# Minibinder mutations against a bacterial DUF4263 domain-containing protein

Target, a DUF4263 domain-containing protein: MSTYRAEKTSELLFNFPDGLNWSELDKQGVKLPVRMKFVDLVIEREKDILLVEIKDPSHSRSQDKERNAYLKRLADNSVLAQELTPKARDSYLYLHLMERDSKPFKYVVLLGLDAFDPDRQKALMFGFKDRLLADLREESFEAWKRKHIEDCVVLSVETWNQRFPEWPIRREAPAAPLVPEGGASVTTPVL

Starting minibinder: SKIEKDDMDWFLGQFDGLPGVTYEAVMENFDLDDPKDRQRFINHIAKKAGVSREKVEAEYKRLLD

Predicted complex (target, then binder):
């Protein structure tokens, strides 16, 4: 088993079996294109390649005002248009140009919603997949001959663990050094 | 045709509110090659997830592609 965090300050910890073919495009130890925005994870399966993007508005260091502002951006499609769709397109383009596209791509969006009550989670998730897929497909341009992303799914931590029980996620505060309790101001990292 | 675990897990992942609905439970309780049992499965998912039958059918059709 190996453990994975998207960032050093990330609270969502994945446990991956040793045989799982996973990688991070921006951490391959090679020079990367300057303006590309990559998904957090690539998981290759027998029949497909999963592109995985993680957004965690439930991070314990986020203030309530910041969480609520992010939820509004999830609801009004700002996160879809500015963060999710561009990363899927750039990751596809990179993998295509690197000839790593022999299998169809599927997009998994993981939302850390566990700090919110179940009714708010349901409201946030309602229609999100359909709006994401529509944005990925560029509905107003009908001339596309291929789909760069075959399908997508939007999962909470709970539904990820139900669907990928072999790759369980838990929320765990990052391994913090013993920080002096006497008032070190800890700047909350990005979501 | 036989639906593989990865494909069923992908389908089930399209819906919230399905605790305990696993690939193994589906394959034990439903014969998806039988059209009547397939409809029973679709109705079960729609009821449990609180979504329309039409939405479940659309995702199921994609599962079969």

All structures and binding effects described here are computed predictions, not laboratory measurements.

## Trp10Tyr and Asp65Arg

With the starting design as the reference, the binder mutations Trp10Tyr and Asp65Arg are predicted to be severely damaging. Trp10, in helix 1, rests against the target's Lys106, Val108, Asp151, Cys152 and Val153 and hydrogen-bonds to Asp151, while the binder's terminal Asp65 has no lasting contact. The mutant cannot be placed reliably on the target. The smaller tyrosine ring may cover this patch poorly, though the two mutations are not tested separately.

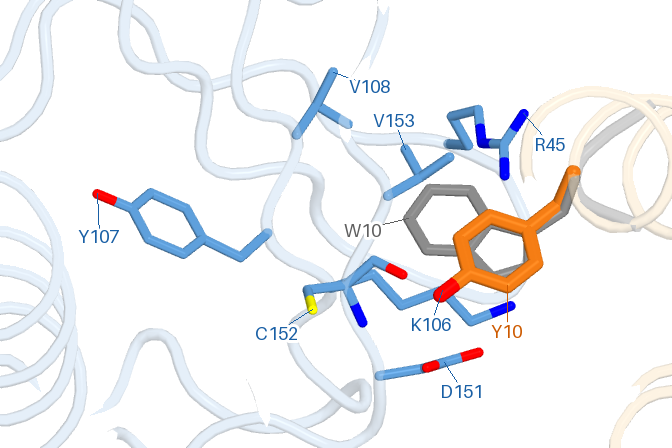
Trp10Tyr overlaid on the reference pose, with the old side chain in gray, the new one in orange and target residues, including Lys106, Val108 and Asp151, in blue. Dashes in these pictures mark polar contacts in a single prediction; the text follows the consensus of the predictions, so the two can differ.

## Gln14Tyr

Predicted binding is much weaker with Gln14Tyr. One helical turn from Trp10, the binder's Gln14 hydrogen-bonds to target Lys129 and the backbone of Cys152, and lies against Val153. With tyrosine, no dependable complex emerges, which suggests that a rigid aromatic ring is a poor substitute for the flexible amide.

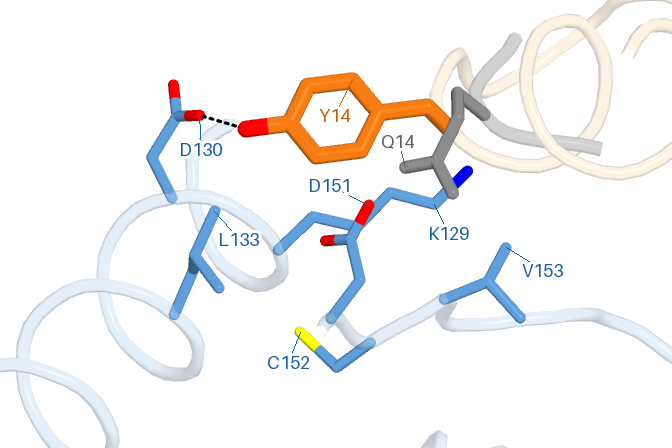
Gln14Tyr beside target Lys129, Asp151, Cys152 and Val153.

## Gln14Val

The Gln14Val mutant underperforms in silico, so the starting design remains the reference. Valine only grazes target Lys129 and Val153, and its side chain can form neither of the glutamine's hydrogen bonds. The site appears to call for more reach and a polar tip.

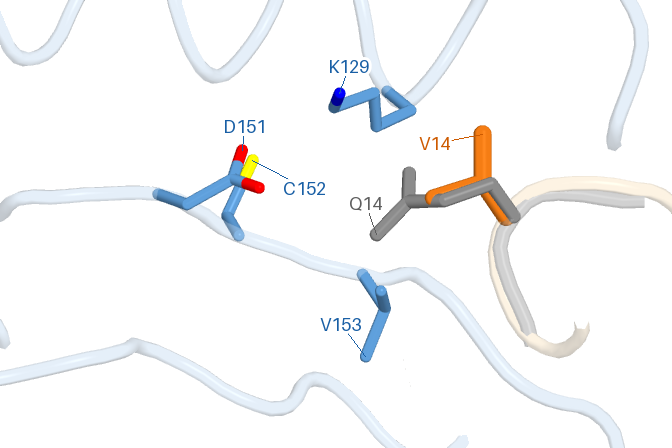
Gln14Val with target Lys129, Cys152 and Val153.

## Asp9Asn and Lys48Arg

With Asp9Asn and Lys48Arg, the modelled interface improves, and this mutant becomes the reference. Asp9 in binder helix 1 hardly meets target Arg163, whereas Asn9 lies against it and hydrogen-bonds to its backbone. An amide can donate a hydrogen bond that a carboxylate cannot, which may explain the closer fit.

Binder position 48, in helix 3, has no consistent target contact before or after, but the backbone of neighbouring Ala49 gains a hydrogen bond to target Lys122. Either mutation could therefore contribute.

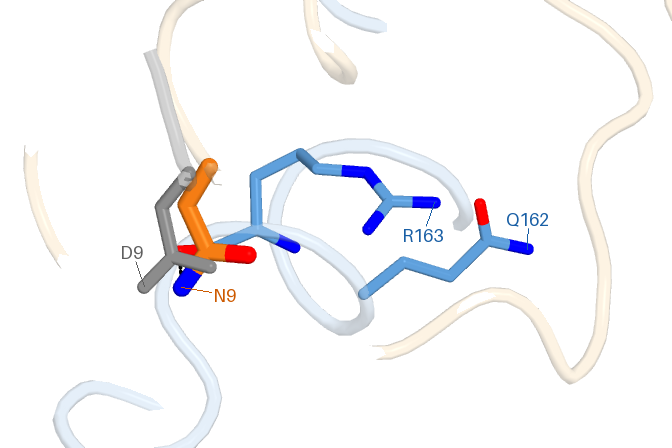
Asp9Asn next to target Gln162 and Arg163.

## Trp10Lys and Arg62Tyr

Combining Trp10Lys with Arg62Tyr greatly reduces predicted binding. The binder gives up both its broad indole ring and, in helix 4, the salt bridge from Arg62 to target Asp151. Removing that arginine also takes a positive charge away from target Lys129 and Arg137, yet no credible bound arrangement results. Both original residues engage Asp151, and either loss may matter.

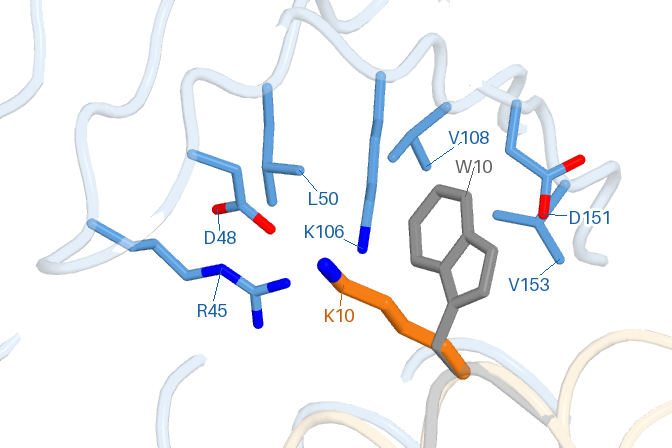
Trp10Lys superimposed on the reference pose, among target Leu50, Lys106, Val108 and Asp151.

## Asp16Ala and Leu18Ile

The loop mutations Asp16Ala and Leu18Ile are together predicted to be damaging. Ala16 keeps the aspartate's contact with target Met125. Ile18, however, lacks the backbone hydrogen bond that Leu18 makes to target Arg163, and only skims Gln162 and Arg163. Isoleucine branches close to the backbone and may shift the loop, although a cost from the alanine cannot be excluded.

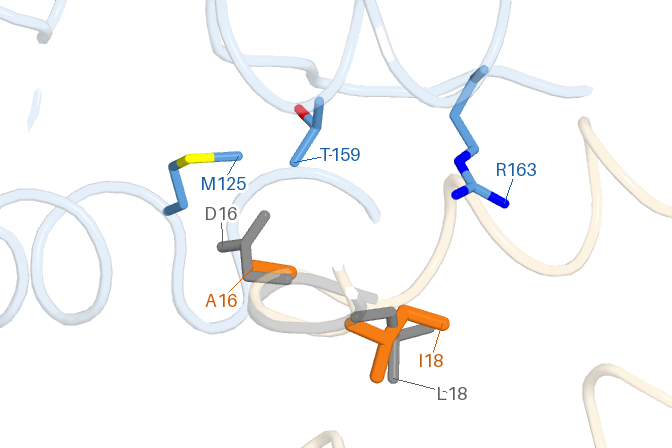
Asp16Ala and Leu18Ile with target Met125, Thr159 and Arg163.

## Ala49Leu and Glu59Leu

When Ala49Leu and Glu59Leu are introduced, the modelled interface deteriorates sharply. In the reference, the backbone of Ala49 in helix 3 bonds to target Lys122, and Glu59 in helix 4 forms a salt bridge with target Lys129 while sitting near the like-charged Asp130. The mutant has no well-defined position on the target. The lost salt bridge and the added bulk at position 49 are both plausible causes.

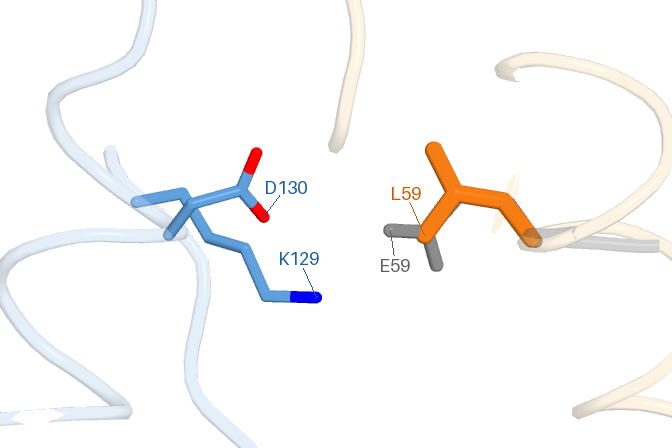
Glu59Leu overlaid on the reference pose, near target Lys129 and Asp130.

## Gln14Lys

The Gln14Lys mutant outperforms the reference in silico and replaces it. Lysine trades the glutamine's hydrogen bonds for a salt bridge with target Asp151, and its long chain runs along Lys129, Asp151 and Val153. These contacts seem to outweigh the nearby positive charge of Lys129.

The rest of the interface shifts too. Binder Asp16 gains contact with target Phe126 and a hydrogen bond to the Gly127 backbone, and binder Pro19 meets target Thr159. Meanwhile, binder Asp6 loses its packing and salt bridge with target Arg45, and the bond from Ala49 to target Lys122 disappears.

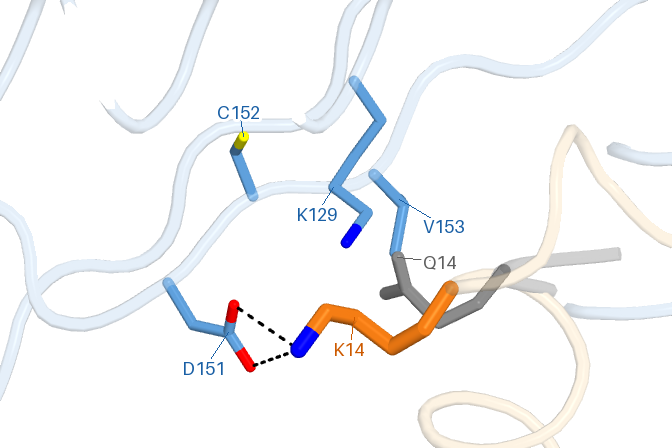
Gln14Lys among target Lys129, Asp151, Cys152 and Val153.

## Asn9Glu

Predicted binding is weaker with Asn9Glu. In the reference, Asn9 rests on target Arg163 and hydrogen-bonds to both its backbone and its side chain. Glutamate replaces all of this with a salt bridge.

Elsewhere, binder Asp6 and Glu59 gain salt bridges with target Arg45 and Lys129, while binder Asp7 loses one with target Lys47. Binder Lys14 and Asp16 also stop packing against target Asp151 and Met125, respectively. A close-fitting amide appears to suit Arg163 better than an opposite charge does.

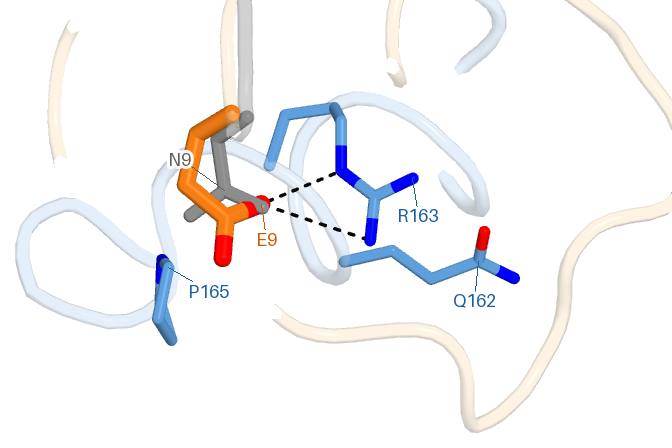
Asn9Glu beside target Gln162, Arg163 and Pro165.

## Leu12Val and Thr22Ile

The mutant carrying Leu12Val and Thr22Ile underperforms by a wide margin in silico. Leu12 in binder helix 1 leans on target Arg163, while the loop residue Thr22 just brushes Gln162 and Arg163. The shorter valine may fail to reach the arginine, but with two mutations and no trustworthy model of the complex, this is tentative.

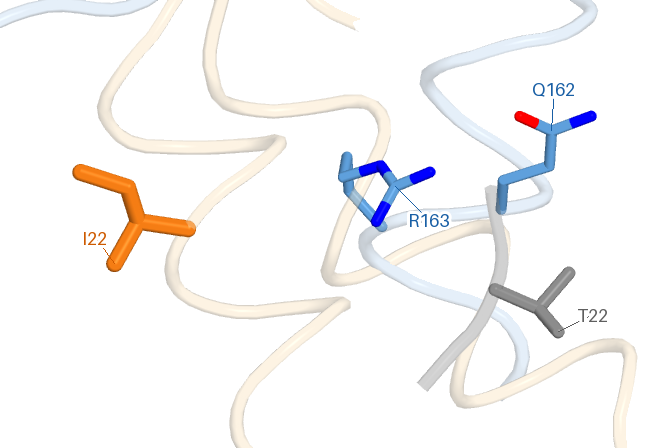
Thr22Ile superimposed on the reference pose, by target Gln162 and Arg163.

## Asn9Phe and Val21Arg

Asn9Phe together with Val21Arg is predicted to be highly damaging. Both original binder residues hydrogen-bond to target Arg163, with the loop residue Val21 doing so through its backbone. The mutant's placement is uncertain. Phenylalanine cannot reproduce the amide's hydrogen bonds, and a new arginine could be repelled by Arg163, so either may be responsible.

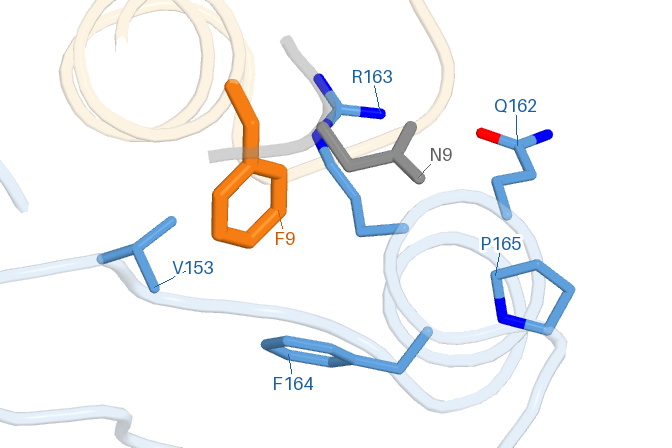
Asn9Phe with target Arg163, Phe164 and Pro165.

## Lys14Glu

The charge reversal Lys14Glu leaves predicted binding far weaker. Lys14 pairs with target Asp151 in the reference, and with glutamate no convincing complex forms. Although target Lys129 offers a positive partner nearby, repulsion from Asp151 probably dominates at this binder position.

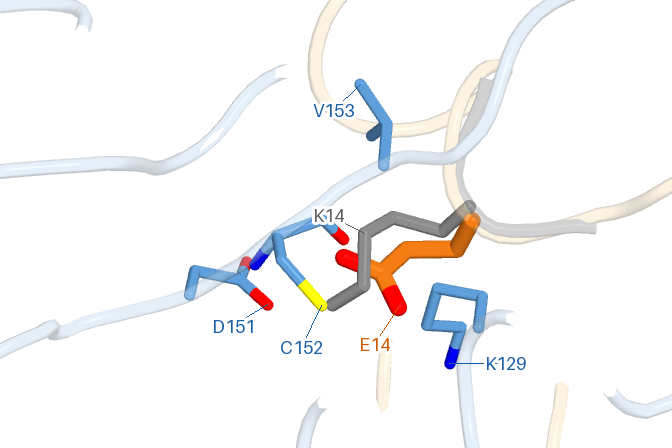
Lys14Glu overlaid on the reference pose, with target Lys129, Asp151 and Val153.

## Lys14Asp and Lys55Asn

The modelled interface deteriorates severely with Lys14Asp and Lys55Asn. These mutations remove the binder lysines that form salt bridges with target Asp151 and, from helix 4, Asp130, and the mutant finds no reliable docking position. The result agrees with that of Lys14Glu, so the acid at position 14 may be explanation enough. The separate cost of Lys55Asn is unknown.

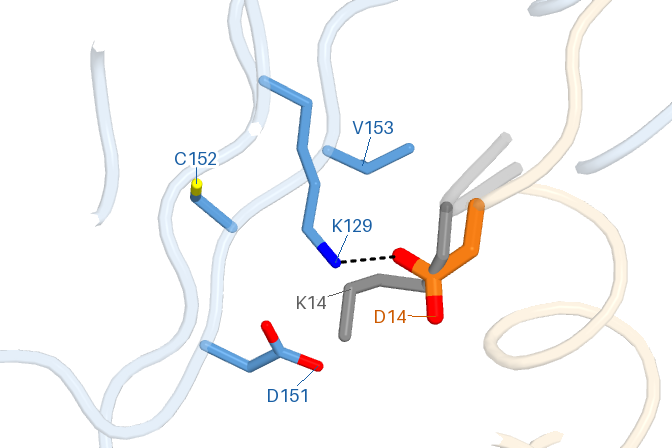
Lys14Asp near target Lys129, Asp151 and Cys152.

## Trp10Arg

On its own, Trp10Arg is predicted to be very damaging. The reference tryptophan covers target Leu50, Lys106, Val108 and Asp151 through Val153, and hydrogen-bonds to Asp151. Arginine is also large and can donate hydrogen bonds, yet it yields no dependable bound structure. Along with the tyrosine and lysine mutants, this suggests that the patch needs the wide hydrophobic face of the indole.

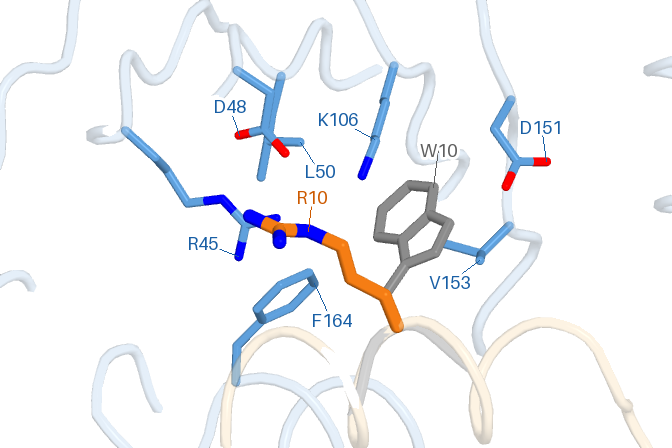
Trp10Arg superimposed on the reference pose, among target Arg45, Leu50, Lys106 and Asp151.

## Phe41Leu and His44Ala

Predicted binding is stronger with Phe41Leu and His44Ala, and both are carried into a new reference. Neither position, in binder helix 3, keeps contact with the target before or after the change. The one gain is a hydrogen bond from the backbone of binder Gly17 to target Arg163. Altered packing within the binder might adjust that loop, but the contacts at the mutated sites do not explain the result.

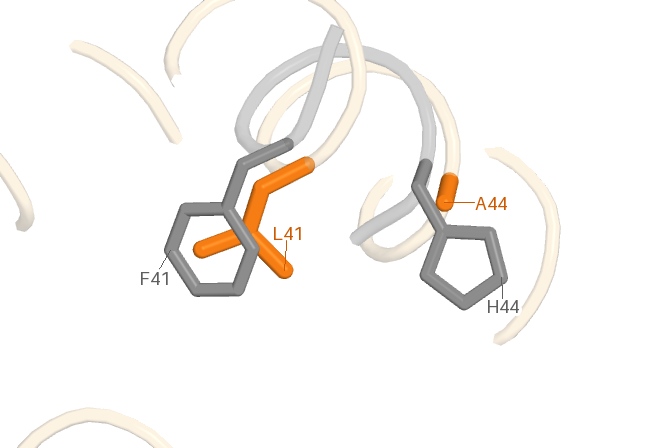
Phe41Leu and His44Ala, with no target residue near enough to be shown.

## Asn9Thr and Gly20Tyr

Pairing Asn9Thr with Gly20Tyr sharply reduces predicted binding. In the reference, Asn9 holds target Arg163 through backbone and side-chain hydrogen bonds, and the backbone of Gly20 in the binder's loop bonds to target Glu158 and Gln162. How the mutant would sit on the target is unresolved. Threonine may be too short to replace the amide, and tyrosine may disfavor a loop shape that glycine permits.

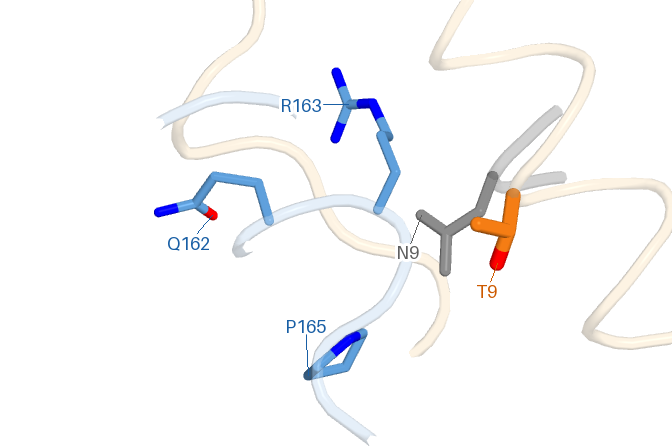
Asn9Thr next to target Gln162, Arg163 and Pro165.

## Asn9Tyr and Gly20His

With Asn9Tyr and Gly20His, the binder heavily underperforms the reference in silico. Tyr9 lies against target Arg163 and Pro165 but makes none of the asparagine's hydrogen bonds. His20 loses the backbone bonds to target Glu158 and Gln162, keeping only a glancing contact with the latter.

Nearby, binder Asp16 lets go of target Phe126 and Gly127, and binder Gly17 loses its bond to Arg163. A new hydrogen bond from Lys14 to the target's Cys152 backbone and a salt bridge from Glu59 to target Lys129 do not compensate. The pattern suggests a displaced loop, which either mutation could cause.

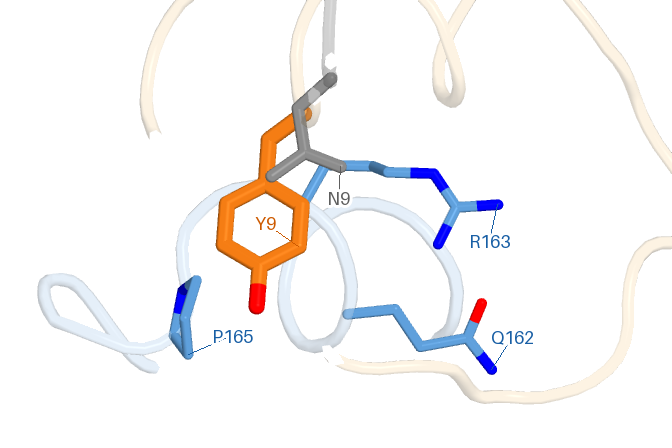
Asn9Tyr beside target Gln162, Arg163 and Pro165.

## Asp9Asn, Gln14Lys, Phe41Leu, His44Ala and Lys48Arg combined

The best design overall carries these five mutations. Its predicted binding is far stronger than that of the starting design, and its interface is modelled with confidence.

Its sequence: SKIEKDDMNWFLGKFDGLPGVTYEAVMENFDLDDPKDRQRLINAIAKRAGVSREKVEAEYKRLLD

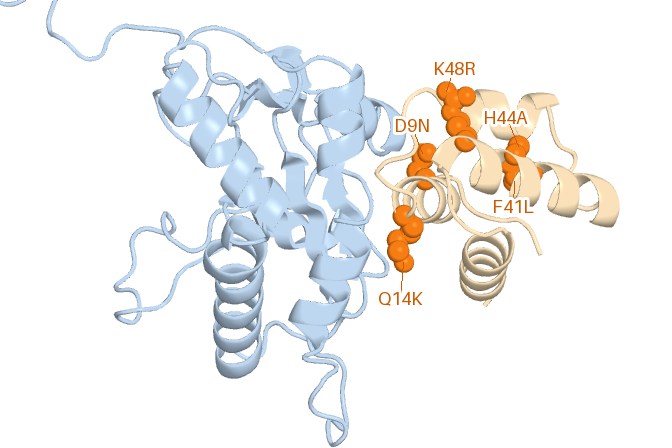
The whole complex, with the target in pale blue, the binder in pale orange and the side chains that differ from the starting design as orange spheres.

## What the predictions favor for this target

On the target's strand surface around Val108 and Val153, the predictions favor tryptophan at binder position 10 and lysine at position 14, both of which also engage Asp151. Position 14 seems to need a long, flexible hydrogen-bond donor, preferably a positive one.

Around target Arg163, they favor a compact neutral amide at binder position 9, with Leu12 alongside. The binder loop from Asp16 to Val21 adds packing through Asp16 and Pro19, and backbone hydrogen bonds through Gly17, Gly20 and Val21, so its shape appears worth preserving. Binder Lys55 supplies a salt bridge to target Asp130. The evidence for Leu12, the loop and Lys55 comes only from contacts and paired mutations.

The predictions argue against replacing Trp10 with a smaller ring or a positive side chain, and against tyrosine, valine or an acid at position 14. They also disfavor an acid at position 9 and, less certainly, threonine or an aromatic ring there, or bulk at position 20. A new salt bridge may not repay the hydrogen bonds and packing it displaces, while positions away from the interface, such as those in helix 3, can still improve predicted binding.